Side-chain swaps in a minibinder against a putative NUDIX hydrolase

The target was a putative NUDIX hydrolase from Eubacteriales.

Target sequence: MKSERRLKLSDVERIFENREYGSEEFFKFFSVLVPVVKCSDGLYLLYENRARHMKRQPGEICFPGGELEPGETTETCALRETREEIGISEEQIKIVCQLDTIYTYSNFAMYCYLGIIEESALASMELNSDEVEETFLVPVEWLMENDPRVYWTEIVPQPPEDFPYDEVTGGAPYKWRNGRAPVPVYDELDGNVIWGLTARITKRLIDALKGGLCENDRQAQTEE

Starting binder: GPSPEDDAEYQAKFDDALPRALAAGRELRAKEQEAADNGDDDDLEDQIRKLRDLLVVLLHKLMQSDKRMGTDLFEQAVKAIN

Structure prediction before any mutation:
């Protein structure tokens, strides 16, 4: 049956006035815990080596974490995935803050949480062998003293063969914009190579630590 | 649980890390004694810090490998290193 009702401005206002904004459906959202472990008098980052049978990034080095589940906050996701992967419960983790979010060219957003773990938690870890092959520690001061090499990946759009240039540009070729993404590489002393998104998170944390120490030095000198 | 092939891999990691940890422990004790006897300086402090960091990294590798194999070799290793 054909309706005589026309769309009214009041219909538009009613439909959208209480609508919450969201994200495009093809984006995926992940959270990681960036675990700082206090051992003796030193600070270390805890990494995991992904199990070799995993579909995504088998055998690669990462922080504990995973994809958000429906209704889950980004912090809850990081804590849940850490418990599931390495057996460290949320009571053993002191969340310091949310770190910078990493947005990737491959339609991911990676939420990052800085957390403190006591050394005793390392002894009590229970690795999920379906997801984690092993864990390892990297001294924070080593990372501060050893800058990563940074390589740049070019990102080139490839439109489909049937893209309707005649309709959208009048037949002229369209000059698609290329992107670039950094790929940092840390050559860890003990043979582990930290690169990619994990290295981006690491580098941003280390750069922020260095910046904060410089600010403290300037503040102390100014106040004298 | 891990397979026998996995146990062999973890045993190899343990066997690689153990002698390095023993050497680092001996060197650390020697450097710490040098600092106690003759006073510390920036270079000696840096060497001690790096040895402590290396030892922490190696002890974690030993602990992980031992735990994955389901053995109790780690506690013996710690006694030998210290």
């Amino acid at each position: 049956m054909k309706s005589e009702r026309r769309l009214k401005l009041s219909d538009v206002e009613r439909i959208f006035e209480n609508r919450e904004y969201g994200s495009e459906e093809f984006f995926k959202f992940f959270s990681v815990l960036v675990p700082v472990v206090k051992c003796s008098d030193g600070l270390y980052l805890l990494y995991e080596n992904r199990a070799r049978h995993m579909k995504r990034q088998p055998g690669e080095i990462c922080f504990p974490g995973g994809e958000l589940e429906p209704g889950e906050t980004t912090e809850t996701c990081a804590l849940r995935e850490t418990r599931e992967e390495i057996g460290i419960s949320e009571e053993q983790i002191k969340i310091v803050c949310q770190l910078d979010t990493i947005y990737t060219y491959s339609n991911f957003a990676m939420y990052c949480y800085l957390g403190i773990i006591e050394e005793s938690a390392l002894a009590s870890m229970e690795l999920n062998s379906d997801e984690v092959e092993e864990t390892f520690l990297v001294p924070v001061e080593w990372l501060m003293e050893n800058d990563p090499r940074v390589y740049w990946t070019e990102i080139v759009p490839q439109p489909p063969e049937d893209f309707p240039y005649d309709e959208v540009t009048g037949g002229a070729p369209y000059k698609w914009r290329n992107g670039r993404a950094p790929v940092p590489v840390y050559d860890e002393l003990d043979g582990n190579v930290i690169w990619g998104l994990t290295a981006r998170i690491t580098k941003r944390l280390i750069d922020a630590l260095k910046g904060g120490l410089c600010e403290n030095d300037r503040q102390a000198q100014t106040e004298e | 649980g891990p397979s026998p092939e996995d146990d062999a891999e973890y045993q190899a990691k343990f066997d690689d890390a153990l002698p390095r940890a023993l050497a680092a422990g001996r060197e650390l004790r020697a450097k710490e004694q040098e600092a106690a006897d003759n006073g510390d300086d920036d270079d000696l402090e840096d060497q001690i810090r790096k040895l402590r960091d290396l030892l922490v990294v190696l002890l974690h590798k030993l602990m992980q490998s031992d735990k994955r194999m389901g053995t109790d070799l780690f506690e013996q290793a710690v006694k030998a290193i210290n």

All structures and outcomes here were computed, so they are predictions rather than measurements.

The first candidate, with D53M and V56F, was predicted to bind far less avidly than the starting design. On the binder's second helix, D53 had hydrogen-bonded to target Y44 and rested against Y44 and P139, while binder V56 sat against target C39 and Y44. The variant could not be placed reliably on the target. Methionine gives up the hydrogen bond and phenylalanine may crowd a valine-sized space, but either swap could have caused the loss.

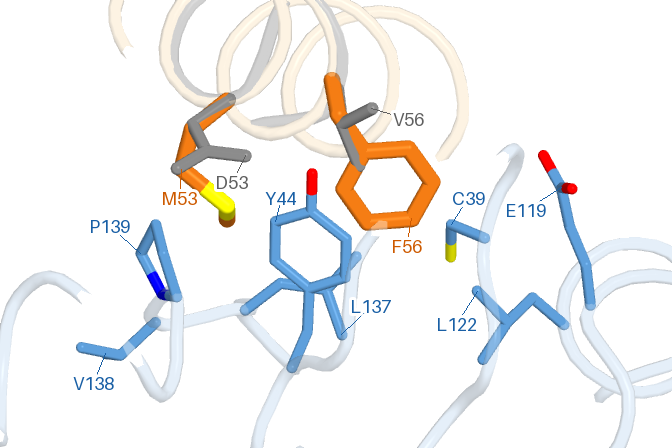
D53M and V56F near target C39, Y44 and P139, with old side chains in gray, new ones in orange and target residues in blue. Only one of the repeated predictions is pictured each time, with dashes for its possible hydrogen bonds; some don't hold up in repeat predictions, and the text doesn't count them.

With D53E and V56Y, modelled binding suffered badly, and no dependable complex emerged. Glutamate kept the charge beside target Y44 but lengthened the side chain, and tyrosine again put a ring where valine had met target C39. Too much bulk at binder position 56 would fit both candidates, though neither isolated it.

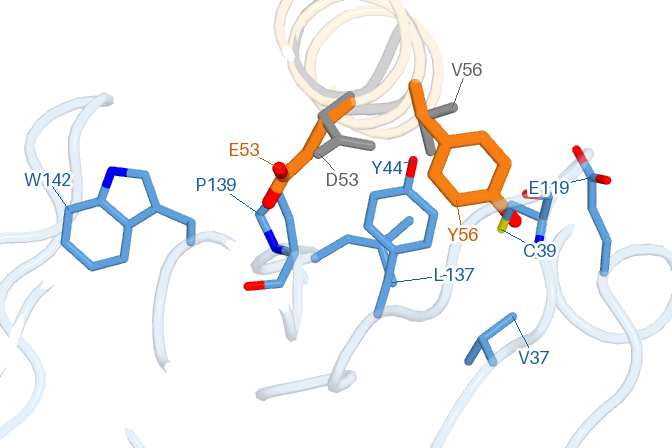
V56Y and D53E beside target C39, Y44, L137 and P139.

For the candidate carrying Y10R, predicted association was strongly disfavored relative to the start. Y10, on the binder's first helix, had hydrogen-bonded to the backbone of target E133. Arginine might seem a natural neighbor for a glutamate, yet it gave no convincing binding mode. Perhaps the rigid ring positioned that bond in a way a flexible chain could not.

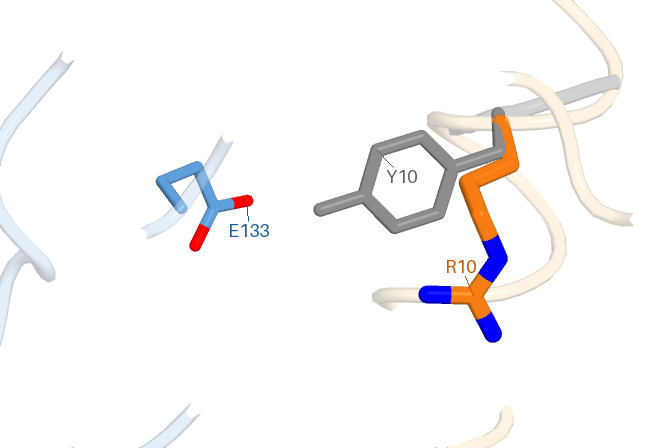
Y10R next to target E133.

The call for R49N with H60M was that expected binding went sharply down. On the second helix, binder R49 had formed salt bridges with target E141 and E145. Binder H60 had nestled against target L122, F136 and L137 while hydrogen-bonding to T135. Asparagine lacks the charge and methionine lacks the polar ring, so both were plausible culprits, and there was no trustworthy structure to inspect.

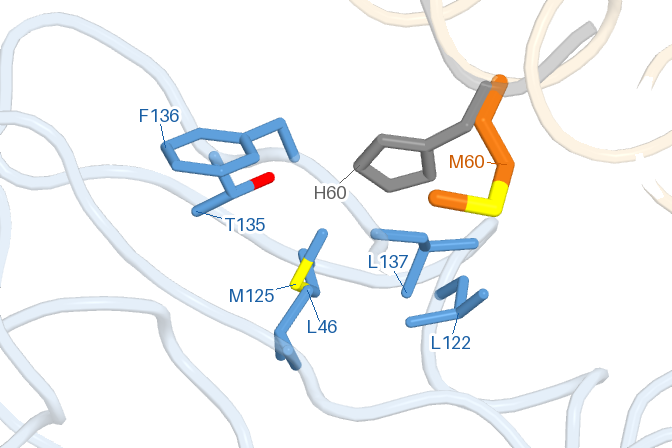
H60M among target L122, T135, F136 and L137.

Together, R52F and H60T greatly decreased the binder's predicted affinity. Binder R52, also on the second helix, had made a salt bridge with D41 in a target loop, which phenylalanine cannot do. Threonine can hydrogen-bond, but is probably too short to cover histidine's hydrophobic patch and reach target T135. The new contacts were uncertain, as was each swap's share of the damage.

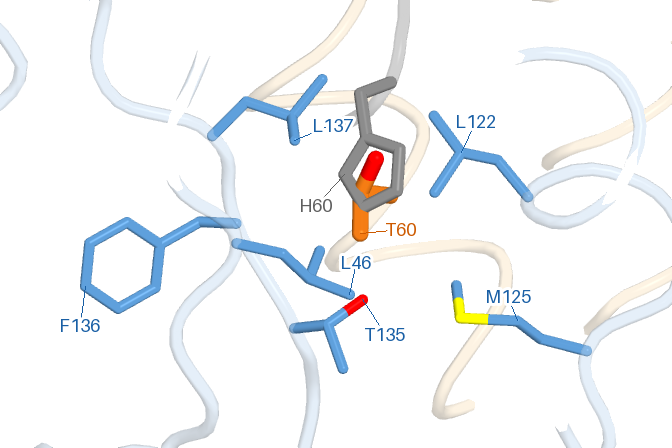
H60T facing target L122, T135, F136 and L137.

For K67V, the computed result was a large loss of binding relative to the start. Late in the binder's second helix, K67 had donated hydrogen bonds to the backbone of target A123 and M125. Valine's short side chain has nothing to offer those carbonyls, which may be why the candidate found no clear position on the target.

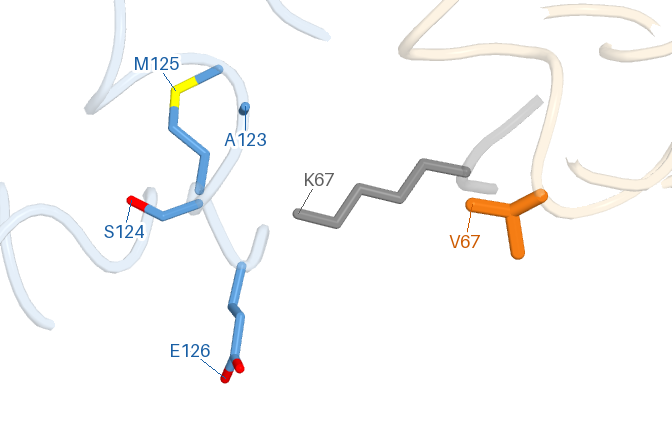
K67V alongside target A123, S124, M125 and E126.

The binder with K13A and R49S was expected to bind much less avidly than the start, which remained the best design so far. K13 on its first helix had paired with target E134, and its R49 with target E141 and E145. Two small neutral residues could not replace those salt bridges, and no reliable arrangement was found. Losing positive charge opposite an acidic surface was the likely cost, though the swaps were not tested separately.

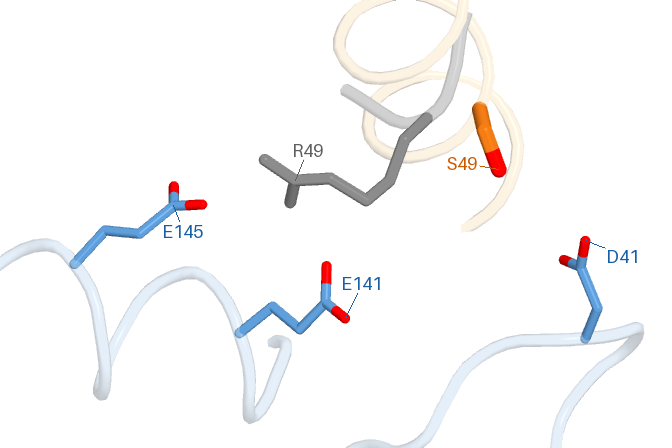
R49S with target D41, E141 and E145.

With D40S, predicted binding improved greatly. This binder loop position had no steady contact with the target as either aspartate or serine. Elsewhere, binder E9 gained a salt bridge with the target's R52 (a different residue from the binder's R52). Removing a negative charge may have eased repulsion from the acidic target or altered the loop, but the local contacts did not explain the gain. D40S was carried forward in the new best design so far.

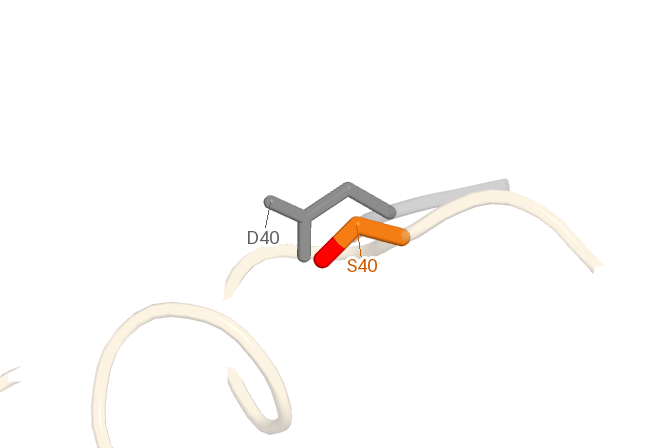
D40S on the binder, with no target residue near enough to be drawn.

When Y10R was added to the D40S design, modelled association was heavily disfavored relative to that design. Here the binder's tyrosine had hydrogen-bonded to both the backbone and the side chain of target E133, and arginine again left the complex unresolved. The same result in two backgrounds suggested that a complementary charge could not stand in for tyrosine's shape.

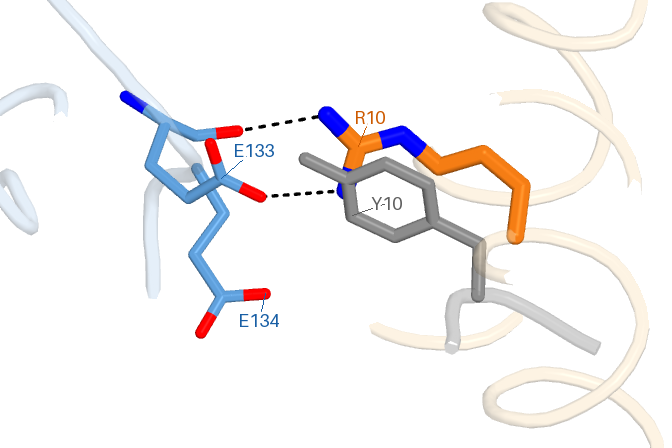
Y10R near target E133 and E134.

For K13E with R20T, the prediction was that binding went steeply down. These first-helix binder residues had formed salt bridges, K13 with target E134 and R20 with target D190. Glutamate would set one acid against another, and threonine would leave D190 without one of its partners. Either could account for the lack of a credible complex.

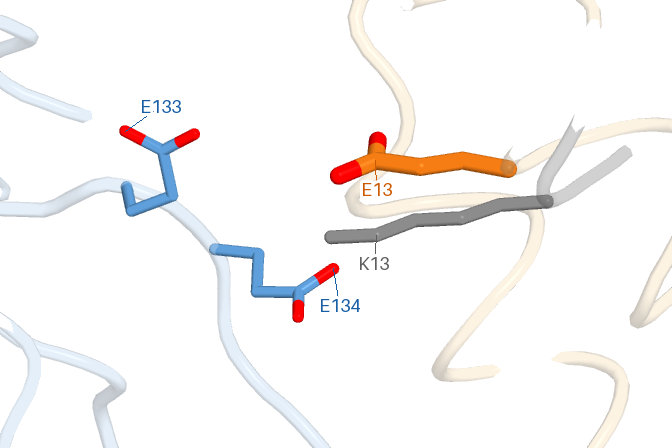
K13E opposite target E133 and E134.

The K67E swap markedly decreased the binder's computed affinity. Lysine's hydrogen bonds to the backbone of target A123 and M125 were again at stake, and the variant had no well-defined placement. A carboxylate cannot donate to carbonyl oxygens any more than valine can, so both results pointed to a need for a donor at binder position 67.

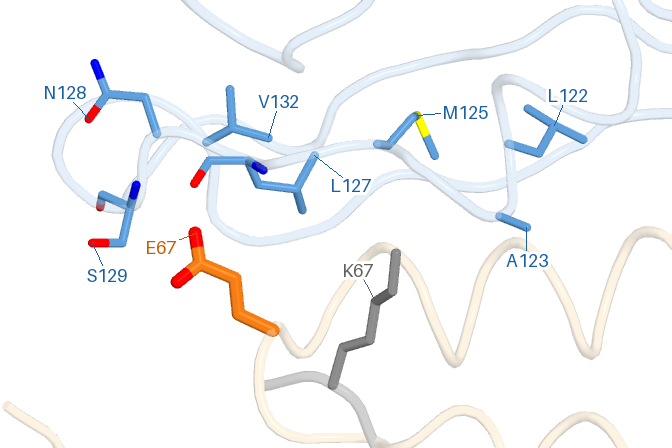
K67E near target A123, M125, L127 and S129.

The candidate with E9R and E75P gave a gain in predicted binding over the best design so far. On the first helix, binder E9 had paired with target R52 but also lay close to the like-charged target E133. Arginine formed a salt bridge with E133 instead, and the neighboring binder Y10 now packed against that residue too. Position 75, in the binder's third helix, made no lasting target contact before or after. The contacts made E9R the easier explanation, but each swap removed an acid and neither was tried alone. Both were carried forward with D40S.

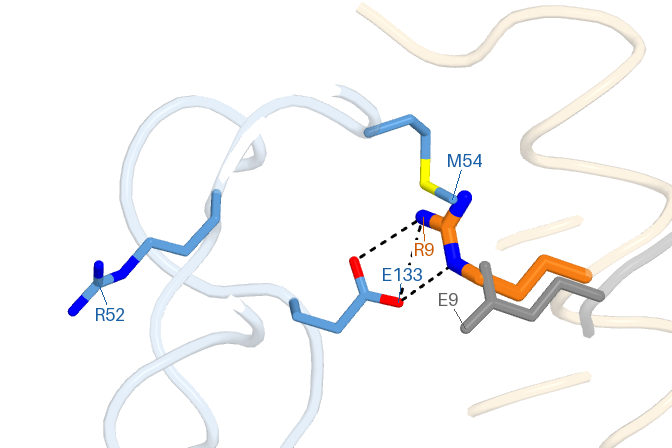
E9R among target R52, M54 and E133.

The binder with R52F as its only new swap was predicted to bind far less avidly than the best design so far. In that design, binder R52 only grazed target D41 and Y44, so its contacts did little to explain why the variant could not be docked with confidence. Longer-range attraction to the acidic target may have mattered. In this background, at least, R52F was harmful without H60T.

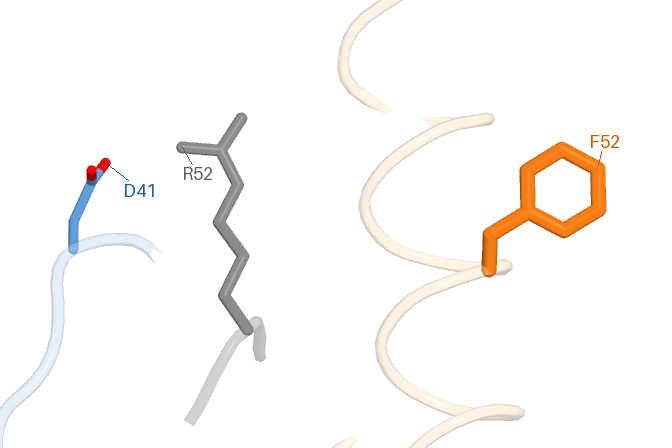
Binder R52F beside target D41.

The call for K13R was that modelled binding stayed about flat. Arginine kept the binder's salt bridge to target E134, added one to E133 and lay against that residue. However, it also came near the positive target R52, and binder Y10 lost its hydrogen bond to the E133 backbone. The gains and losses may have cancelled, and the swap was not kept.

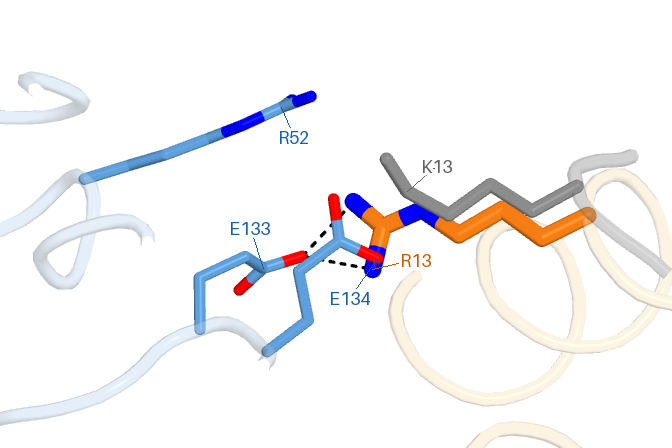
K13R with target R52, E133 and E134.

The D53Q swap left the binder's predicted affinity essentially unchanged. Glutamine still rested on target Y44 and P139, but hydrogen-bonded to target E141 in place of Y44, relieving a close approach between two acids. Nearby, binder K50 took over the salt bridge to target E145 from binder R49, while binder D46 drew close to the like-charged target E141. This looked like an even trade, and D53 stayed.

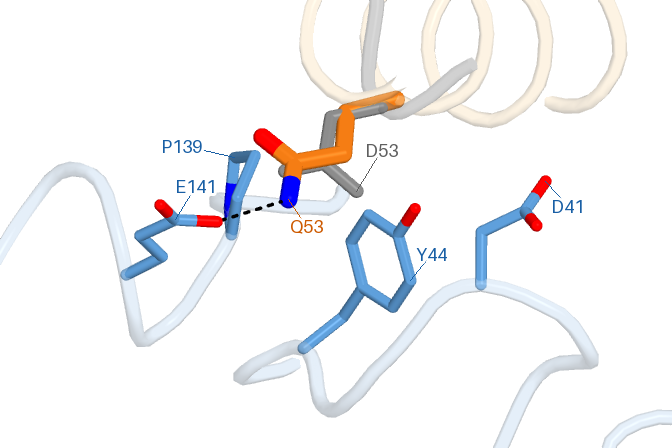
D53Q near target Y44, P139 and E141.

For R52V, the expected result was a large loss of binding relative to the best design so far. The binder's arginine had made only glancing contact with target D41 and Y44, yet valine produced no reliable complex. Since a small and a large hydrophobic residue both fared poorly, loss of the charged, polar side chain seemed a likelier cause than size, although the contacts could not settle it.

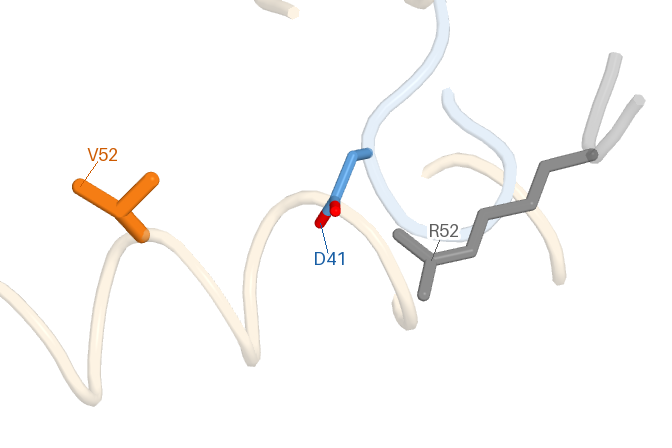
Binder R52V next to target D41.

The best design overall carried E9R, D40S and E75P. It was predicted to bind far better than the start, with a confidently modelled interface.

Final binder: GPSPEDDARYQAKFDDALPRALAAGRELRAKEQEAADNGSDDDLEDQIRKLRDLLVVLLHKLMQSDKRMGTDLFPQAVKAIN

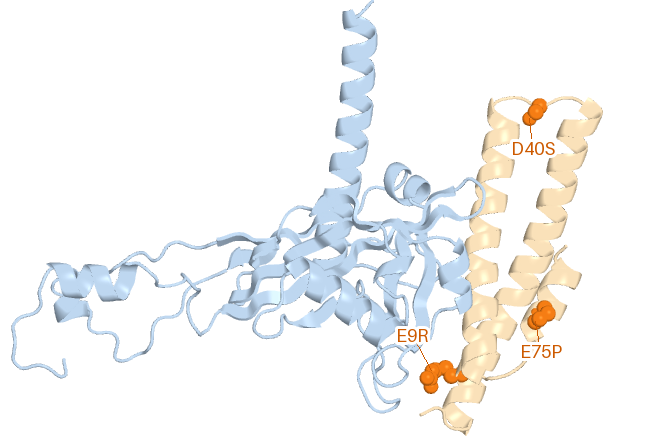
The whole final complex, with the target in pale blue, the binder in pale orange and the side chains that differ from the start as orange spheres.

The predictions favored a binder that met this target's acids with positive side chains: R9 against target E133, lysine or arginine at 13 against E134, R20 and K61 against D190, and R49 against E141 and E145. They also favored keeping binder R52 despite its faint contacts, and serine over aspartate at binder position 40. Both improvements removed negative charge.

At the center of the interface, the favored binder had V56 against target C39 and Y44, aspartate or glutamine at 53 against target Y44 and P139, and H60 combining hydrophobic packing with hydrogen bonding to target T135. Binder V57 and M63 added packing but were never varied. The target's exposed backbone was best served by hydrogen-bond donors, notably binder Y10 at target E133 and binder K67 at target A123 and M125.

On the binder, the predictions argued against arginine at 10, hydrophobic residues at 52, and valine or glutamate at 67. They also disfavored aromatic rings at 56, replacing H60, and removing the positive charges at 13, 20 and 49, though that evidence came only from paired swaps.